Changes to a nanobody directed at a Pseudomonas HEAT repeat protein

The target is a HEAT repeat domain-containing protein from Pseudomonas, possibly a single domain of it: MSMYSRFDVCISRYADDEVPTDYWSDVEVVNASGILEEFSDTDWSELLAAVNGKSEFWILRMCESMGSVADERALAVLLDLMFHESETVRYAALDAIRSMTSSGVEAGKCFALIASAIERAKQENNQAGRVSVLNLEHLLTSR

The starting nanobody, numbered sequentially rather than by an antibody scheme, is: EVQLVESGGGVVQPGGSLRLSCVASRITSGILLMAWYRQTPGNQRDWLATILRRGPTDYADSVKGRFTVSRDNAKNTVYLQMNSLRPEDTALYYCRDPFFDYWGQGTLVTVSS

Structure prediction before any mutation:
Amino acid sequence: MSMYSRFDVCISRYADDEVPTDYWSDVEVVNASGILEEFSDTDWSELLAAVNGKSEFWILRMCESMGSVADERALAVLLDLMFHESETVRYAALDAIRSMTSSGVEAGKCFALIASAIERAKQENNQAGRVSVLNLEHLLTSR
Amino acid sequence: EVQLVESGGGVVQPGGSLRLSCVASRITSGILLMAWYRQTPGNQRDWLATILRRGPTDYADSVKGRFTVSRDNAKNTVYLQMNSLRPEDTALYYCRDPFFDYWGQGTLVTVSS
């Protein structure tokens, strides 16, 4: 079984609802992150090919698992998702980027793209992701 | 295995324009993002612009307002439109797929009178 297939199985178990279970949030998200850290280029290619066919909830779990992964390919996926048509996906991607940034992952050449996504989110009438967006803005401007 | 091929380089006078193309072949997953760089002899490659699959773009200050990156997803092609060219824009121009860290061979742009 490829590492992508292991990741898909892991994510799919927790992709039934927008809000994840406590077990996902406390335990299984770490397992999912560990699988991502084992991805080959082939696994990343499989993920890219598959992601547009996945449910929004699957994508949310994926974003949550990427926040602790120190890999530029995870960052690239999140950068794309910051501009997804779903507000919930956009905010999950921004929160994952906030988590990566507070862990020291470099976003230097991506700063303007992230700033643009933050400005869009600040102007939207959705409160769900606003706290995470403001926290990311604070990290980027004060440090 | 993705292959990137740049084209459109050439010799142009100051103030002129050129349009570079970067064609990606053997794509199974699509191009998530593409970046343009340039390099002068003896120097590191300088980042110029990035375009995401969904359209958003970002530019280095040195080219902002003069260069425009765009994409045609049906052709798996990314373009760099370069306007108001200056002698200091003379360089070898590369496209890069940062996801897999794959580079094209480069296309030469010479800006001289």
């Amino acid at each position: 079984m490829s590492m992508y297939s292991r990741f898909d199985v892991c994510i799919s178990r927790y992709a039934d609802d927008e809000v994840p279970t406590d077990y996902w949030s406390d335990v299984e998200v770490v397992n999912a992150s560990g699988i991502l850290e084992e991805f080959s280029d082939t696994d990343w290619s499989e993920l890219l090919a598959a992601v547009n066919g996945k449910s929004e909830f699957w994508i949310l779990r994926m974003c949550e698992s990427m926040g602790s992964v120190a890999d530029e390919r995870a960052l690239a996926v999140l950068l794309d998702l910051m501009f997804h048509e779903s507000e919930t996906v956009r905010y999950a991607a921004l929160d994952a980027i906030r988590s990566m940034t507070s862990s020291g992952v470099e976003a230097g050449k991506c700063f303007a793209l992230i700033a643009s996504a933050i400005e869009r989110a600040k102007q939207e009438n959705n409160q769900a992701g606003r706290v995470s967006v403001l926290n990311l803005e604070h990290l980027l401007t004060s440090r | 295995e993705v292959q990137l091929v740049e084209s459109g380089g050439g010799v142009v006078q100051p103030g002129g324009s050129l349009r570079l193309s970067c064609v990606a072949s053997r794509i199974t997953s699509g191009i998530l993002l593409m970046a343009w760089y340039r390099q002068t002899p003896g120097n590191q490659r300088d980042w110029l612009a990035t375009i995401l699959r969904r359209g958003p773009t970002d530019y280095a200050d040195s080219v902002k307002g003069r260069f425009t990156v765009s994409r045609d997803n049906a052709k798996n092609t990314v373009y760099l439109q370069m306007n108001s060219l200056r002698p200091e824009d003379t360089a070898l121009y590369y496209c890069r797929d940062p996801f897999f860290d794959y580079w094209g061979q480069g296309t030469l742009v010479t800006v001289s009178s």

All structures and binding outcomes described here are computer predictions, not laboratory measurements.

The first design changes nanobody Leu52 to Tyr and Phe99 to Ile, which is expected to hurt binding badly. In the starting complex, Leu52 in CDR2 lies against target Phe83 and Leu113, while Phe99 in CDR3 rests among target Trp44, Leu48, Arg73, Ala76 and Val77. The variant has no reliable placement on the target. Isoleucine may cover this largely nonpolar patch less well than a flat ring, but the tyrosine could also be responsible.

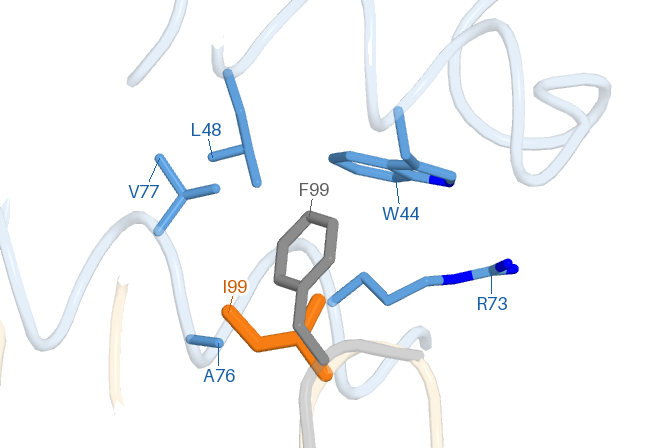
Phe99 to Ile, overlaid on the earlier pose near target Trp44, Leu48 and Val77, with the old side chain gray, the new one orange and target residues blue. The close-ups each come from a single predicted structure, whose polar contacts are dashed; the text counts only contacts that most of the models share.

Changing Arg53 to Lys together with Phe99 to Lys is predicted to be strongly deleterious. Arg53 in CDR2 forms a salt bridge with target Asp80, and lysine keeps the charge needed for it. At position 99, however, lysine brings a charge to a greasy site bordered by target Arg73. That seems the likelier problem, although the changes are not separated and the modelled complex is too uncertain to interpret.

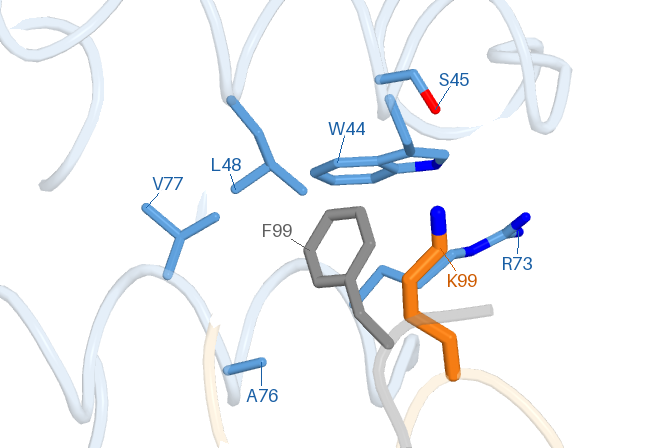
Phe99 to Lys, with target Trp44, Leu48, Arg73 and Val77.

Ser29 to Gly, in CDR1, is predicted to be neutral. The serine sits against target Leu48 and Ala49, whereas glycine only brushes these residues and target Ser45. The serine side chain apparently contributes little, and the starting sequence remains the working design.

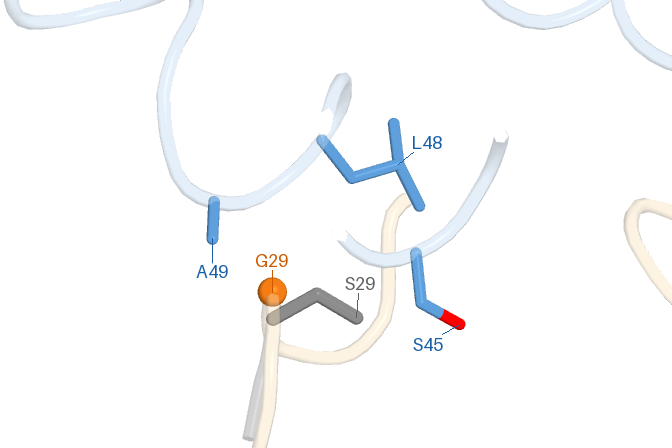
Ser29 to Gly, beside target Ser45, Leu48 and Ala49.

A design with Leu32 to Phe and Phe100 to Asn is expected to hurt considerably. Leu32 in CDR1 fits between target Leu48, Ala76, Val77 and Asp80, and Phe100 in CDR3 lies along target Asp41 and Ser45. No dependable binding arrangement emerges for the variant. A rigid ring could crowd the first site, and a small amide could leave the second uncovered.

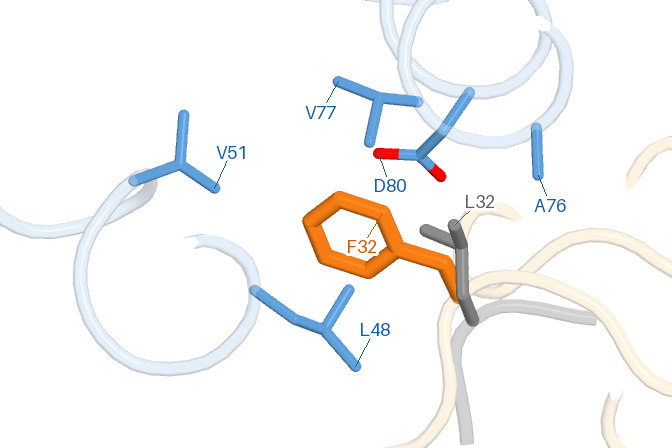
Leu32 to Phe, among target Leu48, Ala76, Val77 and Asp80.

Arg54 to Tyr is predicted to be deleterious. This CDR2 arginine forms salt bridges with target Asp80 and Glu85, hydrogen-bonds to the Asp80 backbone, and lies against target Phe83 and His84. Tyrosine retains only contact with Asp80. The acidic surface here appears to suit a long, positively charged side chain better than a neutral ring.

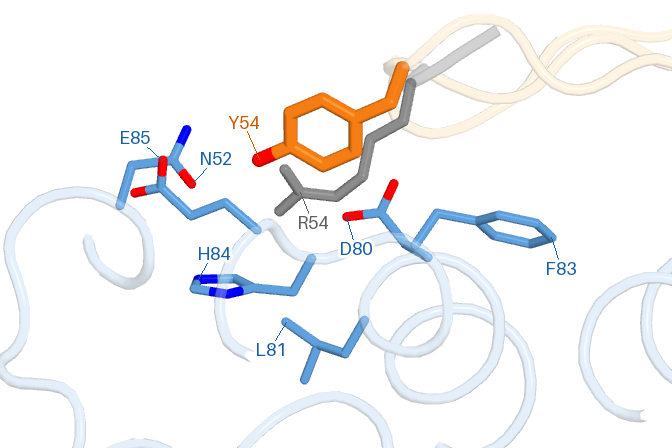
Arg54 to Tyr, with target Asp80, Phe83, His84 and Glu85.

Combining Leu52 to Ile with Phe99 to Gly is expected to hurt severely. Ile52 meets target Asp80 instead of Phe83 and Leu113, and Gly99 merely grazes target Glu72, Arg73 and Ala76. Nanobody Phe100 also leaves target Ser45, and Arg54 trades its hydrogen bond to the target Asp80 backbone for one to target Asn52. New contacts from nanobody Leu33 to target Ala76 and from Thr50 to target Leu113 seem insufficient to replace the lost hydrophobic packing.

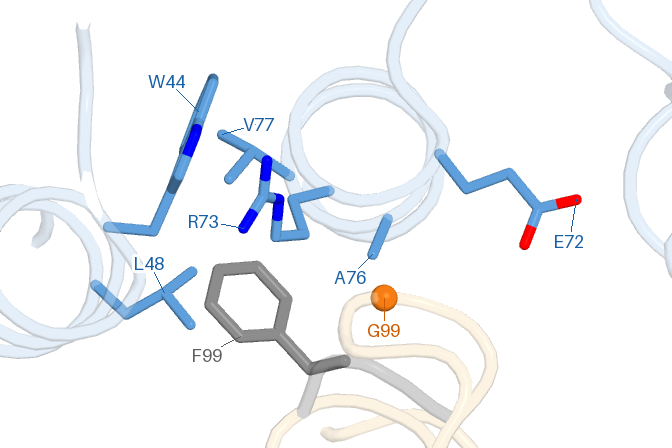
Phe99 to Gly, with target Trp44, Leu48, Arg73 and Ala76.

On its own, Phe100 to Gly is predicted to be highly deleterious. The ring that covers target Asp41 and Ser45 is gone, and the nanobody can no longer be positioned with confidence. Although these partners are polar, the result suggests that a large side chain matters here, either for covering the helix surface or for holding CDR3 in shape.

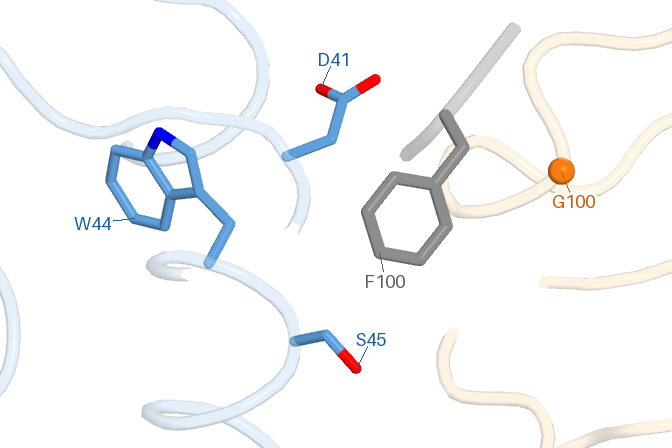
Phe100 to Gly, overlaid on the earlier pose near target Asp41, Trp44 and Ser45.

Leu32 to Tyr with Pro56 to Lys is expected to hurt greatly. Tyrosine is bulkier and more polar than the leucine lodged beside target Leu48 and Val77, and lysine replaces a compact CDR2 residue that touches target Phe83. The resulting pose is unreliable. As with Phe32, crowding is plausible, but neither ring is tested alone.

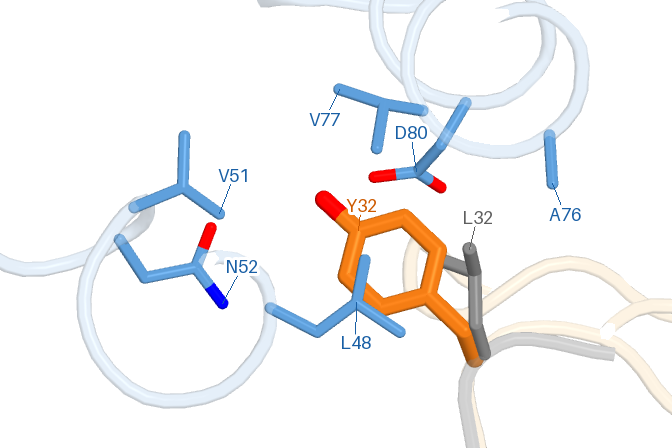
Leu32 to Tyr, with target Leu48, Ala76, Val77 and Asp80.

For Ser29 to Met with Pro56 to Ile, the effect is predicted to be strongly deleterious. Both changes enlarge residues that already meet the target, Ser29 at Leu48 and Ala49, and Pro56 at Phe83. Room may be limited at either site, but without a credible complex the cause is unresolved. The working design is still the starting sequence.

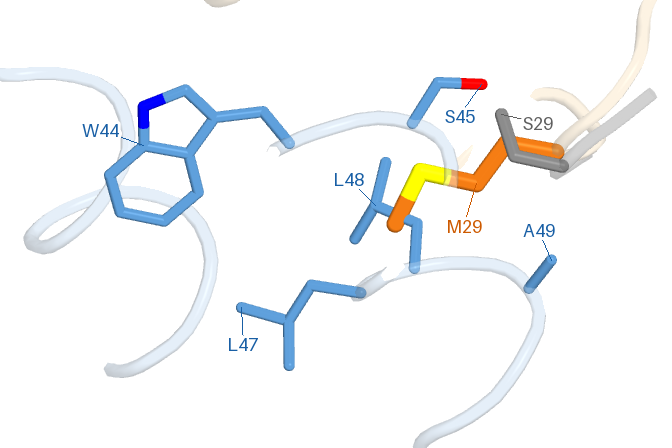
Ser29 to Met, overlaid on the earlier pose near target Ser45, Leu48 and Ala49.

Ser29 to Gly together with Asp58 to Glu is expected to help. Gly29 again makes only glancing contact, and Glu58 in CDR2 lies against target Ala112 and Leu113, as the aspartate does. Elsewhere in the nanobody, Thr28 settles against target Ser45, Leu52 reaches target Leu79, and Arg53 exchanges its salt bridge with target Asp80 for a hydrogen bond to the target Leu48 backbone. Because Gly29 alone is neutral, the gain probably comes from Glu58 or from the pairing, with the longer acid perhaps letting CDR2 sit more comfortably. Both changes enter the working design.

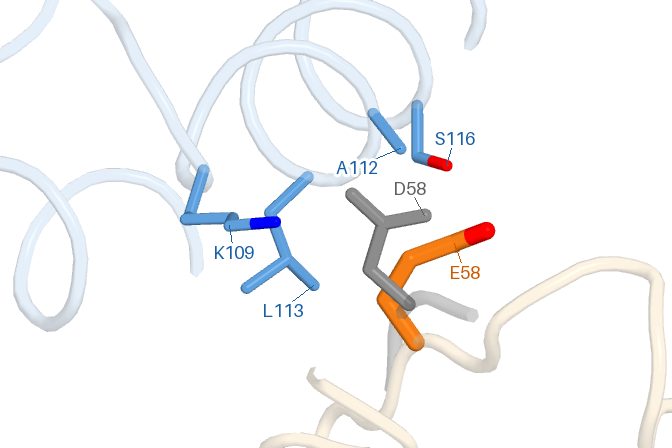
Asp58 to Glu, with target Ala112, Leu113 and Ser116.

Pro56 to Gly is predicted to be beneficial. Contact with target Phe83 becomes faint, but nanobody Leu52 now also meets target Asp80. Arg53 gains a backbone hydrogen bond to that aspartate, while Arg54 loses one to the aspartate's backbone. Removing the proline's constraint may allow the loop to adjust, which would be worth more than the ring's own contact. Gly56 is carried forward.

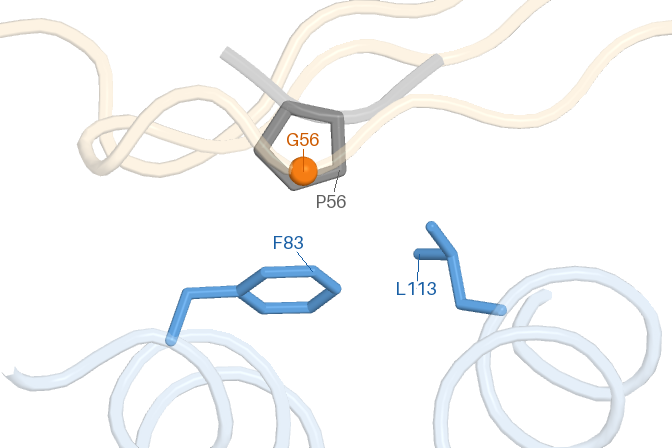
Pro56 to Gly, near target Phe83 and Leu113.

Changing Leu52 to Tyr and Phe99 to Trp is expected to hurt substantially. Tyr52 keeps target Leu79, Asp80 and Phe83 but loses Leu113, and Trp99 keeps most of the phenylalanine's partners but loses target Ala76. The neighboring Phe100 comes away from target Asp41, Trp44 and Ser45, despite added contacts from nanobody Leu33, Arg53 and Glu58. The larger rings may prevent the loops from seating together, though their individual effects are unknown.

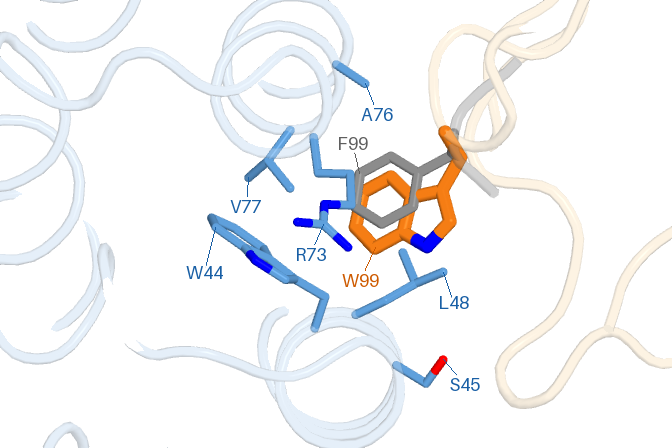
Phe99 to Trp, with target Trp44, Leu48, Arg73 and Val77.

The pairing of Leu33 to Met and Pro98 to Asp is predicted to be beneficial. Leu33 in CDR1 only skims target Ala76 and Leu113, whereas the longer, flexible methionine rests on target Ala76 and Cys110. In CDR3, Pro98 hardly reaches target Lys109, but Asp98 lies against it and makes a backbone hydrogen bond to it. An acidic residue is also a reasonable neighbor for this lysine. Either change could account for the gain, and both join the working design.

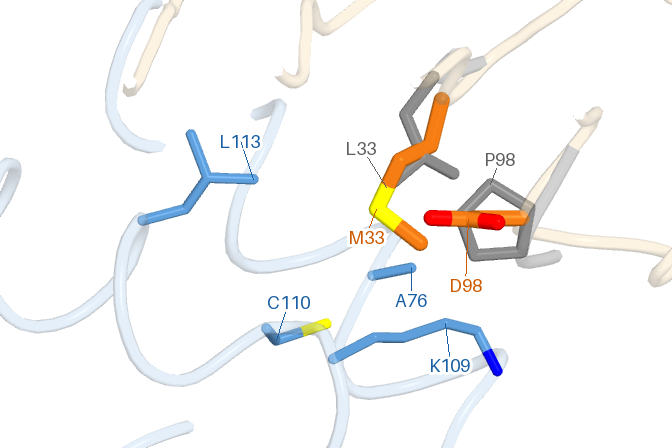
Leu33 to Met and Pro98 to Asp, with target Ala76, Lys109, Cys110 and Leu113.

With Thr28 to His and Gly56 to Leu, the net effect is predicted to be neutral. Both original residues touch the target only lightly. His28 in CDR1 now covers target Ser45 and Ala49, Leu56 meets target Phe83, Ser116 and Ala117, and nanobody Thr57 gains a backbone hydrogen bond to Ser116. However, Met33 leaves target Ala76 and Cys110, and Leu52 leaves Phe83. The gains and losses appear to cancel, and neither change is kept.

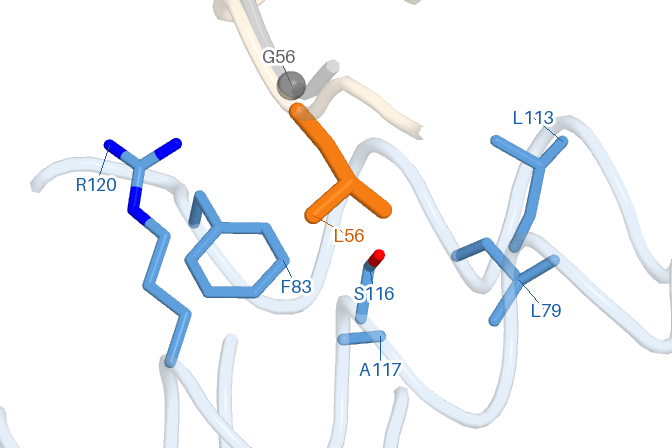
Gly56 to Leu, with target Phe83, Ser116 and Ala117.

Leu32 to Arg is expected to hurt markedly, and the model finds no convincing placement for it. Although target Asp80 offers a nearby negative charge, the leucine's other partners are the nonpolar target residues Leu48, Ala76 and Val77. A long, charged side chain is probably hard to bury among them. Along with the Phe and Tyr variants, this points to a site suited to a medium-sized aliphatic residue.

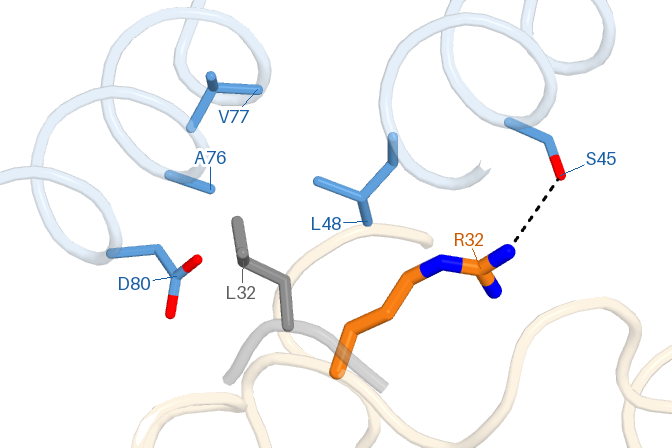
Leu32 to Arg, among target Leu48, Ala76, Val77 and Asp80.

Restoring the original prolines, Gly56 to Pro and Asp98 to Pro, is predicted to be strongly deleterious. Pro56 regains target Phe83 and Arg54 recovers its hydrogen bond to the target Asp80 backbone, but nanobody Leu52 and Arg53 lose their contacts with Asp80. Pro98 makes no lasting contact with target Lys109, and Met33 loses target Cys110. This agrees with the earlier gains on replacing these prolines and suggests that Met33 cannot sustain the improvement without those replacements.

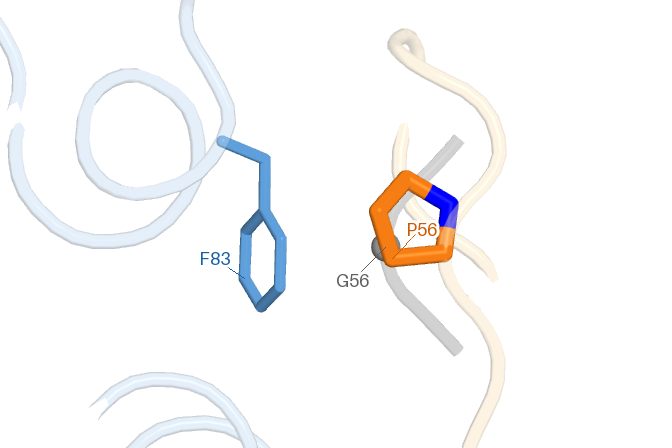
Gly56 to Pro, beside target Phe83.

Arg54 to Ala with Phe99 to Ile is expected to hurt heavily. Ala54 keeps a backbone hydrogen bond to target Asp80 and still touches Asp80 and Phe83, but loses the salt bridge and the contacts with target Asn52 and His84. Ile99 reaches only target Arg73 and Ala76, giving up Trp44, Leu48 and Val77. Nanobody Met33 also leaves target Cys110, and the salt bridge from Asp101 to target Lys109 breaks. Both shortened side chains plausibly contribute to the loss.

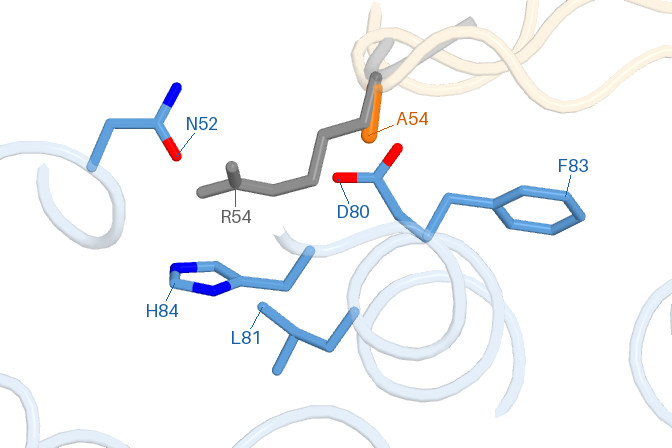
Arg54 to Ala, with target Asn52, Asp80, Phe83 and His84.

A design carrying Gly29 to Ala and Arg96 to Tyr is predicted to be deleterious. Ala29 sits more firmly against target Ser45, Leu48 and Ala49 than glycine does. Tyr96 in CDR3 removes a positive charge from beside target Lys109 and only grazes that residue. Both effects look favorable, yet nanobody Asp101 loses its salt bridge to Lys109. Arg96 may help position that aspartate, but the contacts do not settle which change is at fault. Neither is retained.

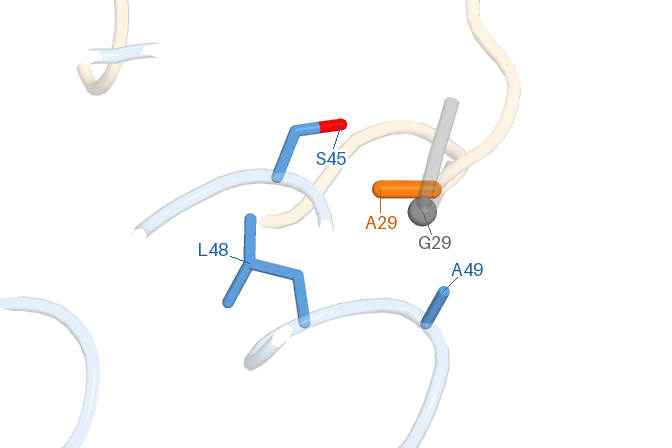
Gly29 to Ala, beside target Ser45, Leu48 and Ala49.

The best design overall carries Ser29 to Gly, Leu33 to Met, Pro56 to Gly, Asp58 to Glu and Pro98 to Asp. It is predicted to bind far better than the starting nanobody, with a confidently modelled interface. Its sequence is: EVQLVESGGGVVQPGGSLRLSCVASRITGGILMMAWYRQTPGNQRDWLATILRRGGTEYADSVKGRFTVSRDNAKNTVYLQMNSLRPEDTALYYCRDDFFDYWGQGTLVTVSS

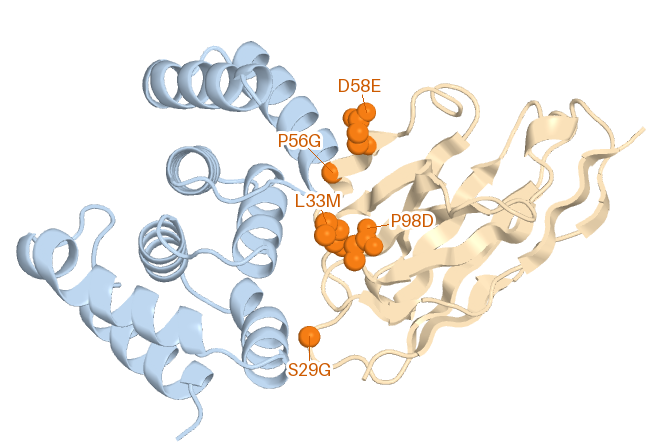
The final complex, with the target pale blue, the nanobody pale orange and side chains that differ from the start shown as orange spheres.

The predictions favor a binder that covers the target's nonpolar patch at Trp44, Leu48, Ala76 and Val77 with closely fitted side chains: leucine at nanobody position 32 and phenylalanine at 99, with Phe100 extending over target Asp41 and Ser45. In CDR2, they favor Leu52 against target Leu79, Phe83 and Leu113, and a long, positive Arg54 at target Asp80. Around this core, the preferred combination has Met33 reaching target Cys110, Glu58 lying along target Ala112 and Leu113 and hydrogen-bonding to Ser116, and the acidic Asp98 and Asp101 beside target Lys109. Position 29 accepts glycine or serine, and position 56 does better with glycine than with proline.

The predictions argue against a charge at position 32, removal of the ring at 100 and a neutral ring at 54. Rings at 32 or 52, any tested replacement of Phe99 and a return of both prolines also fare poorly, although that evidence comes from paired changes. Added contact is not enough in these models when it comes at the expense of existing packing or salt bridges.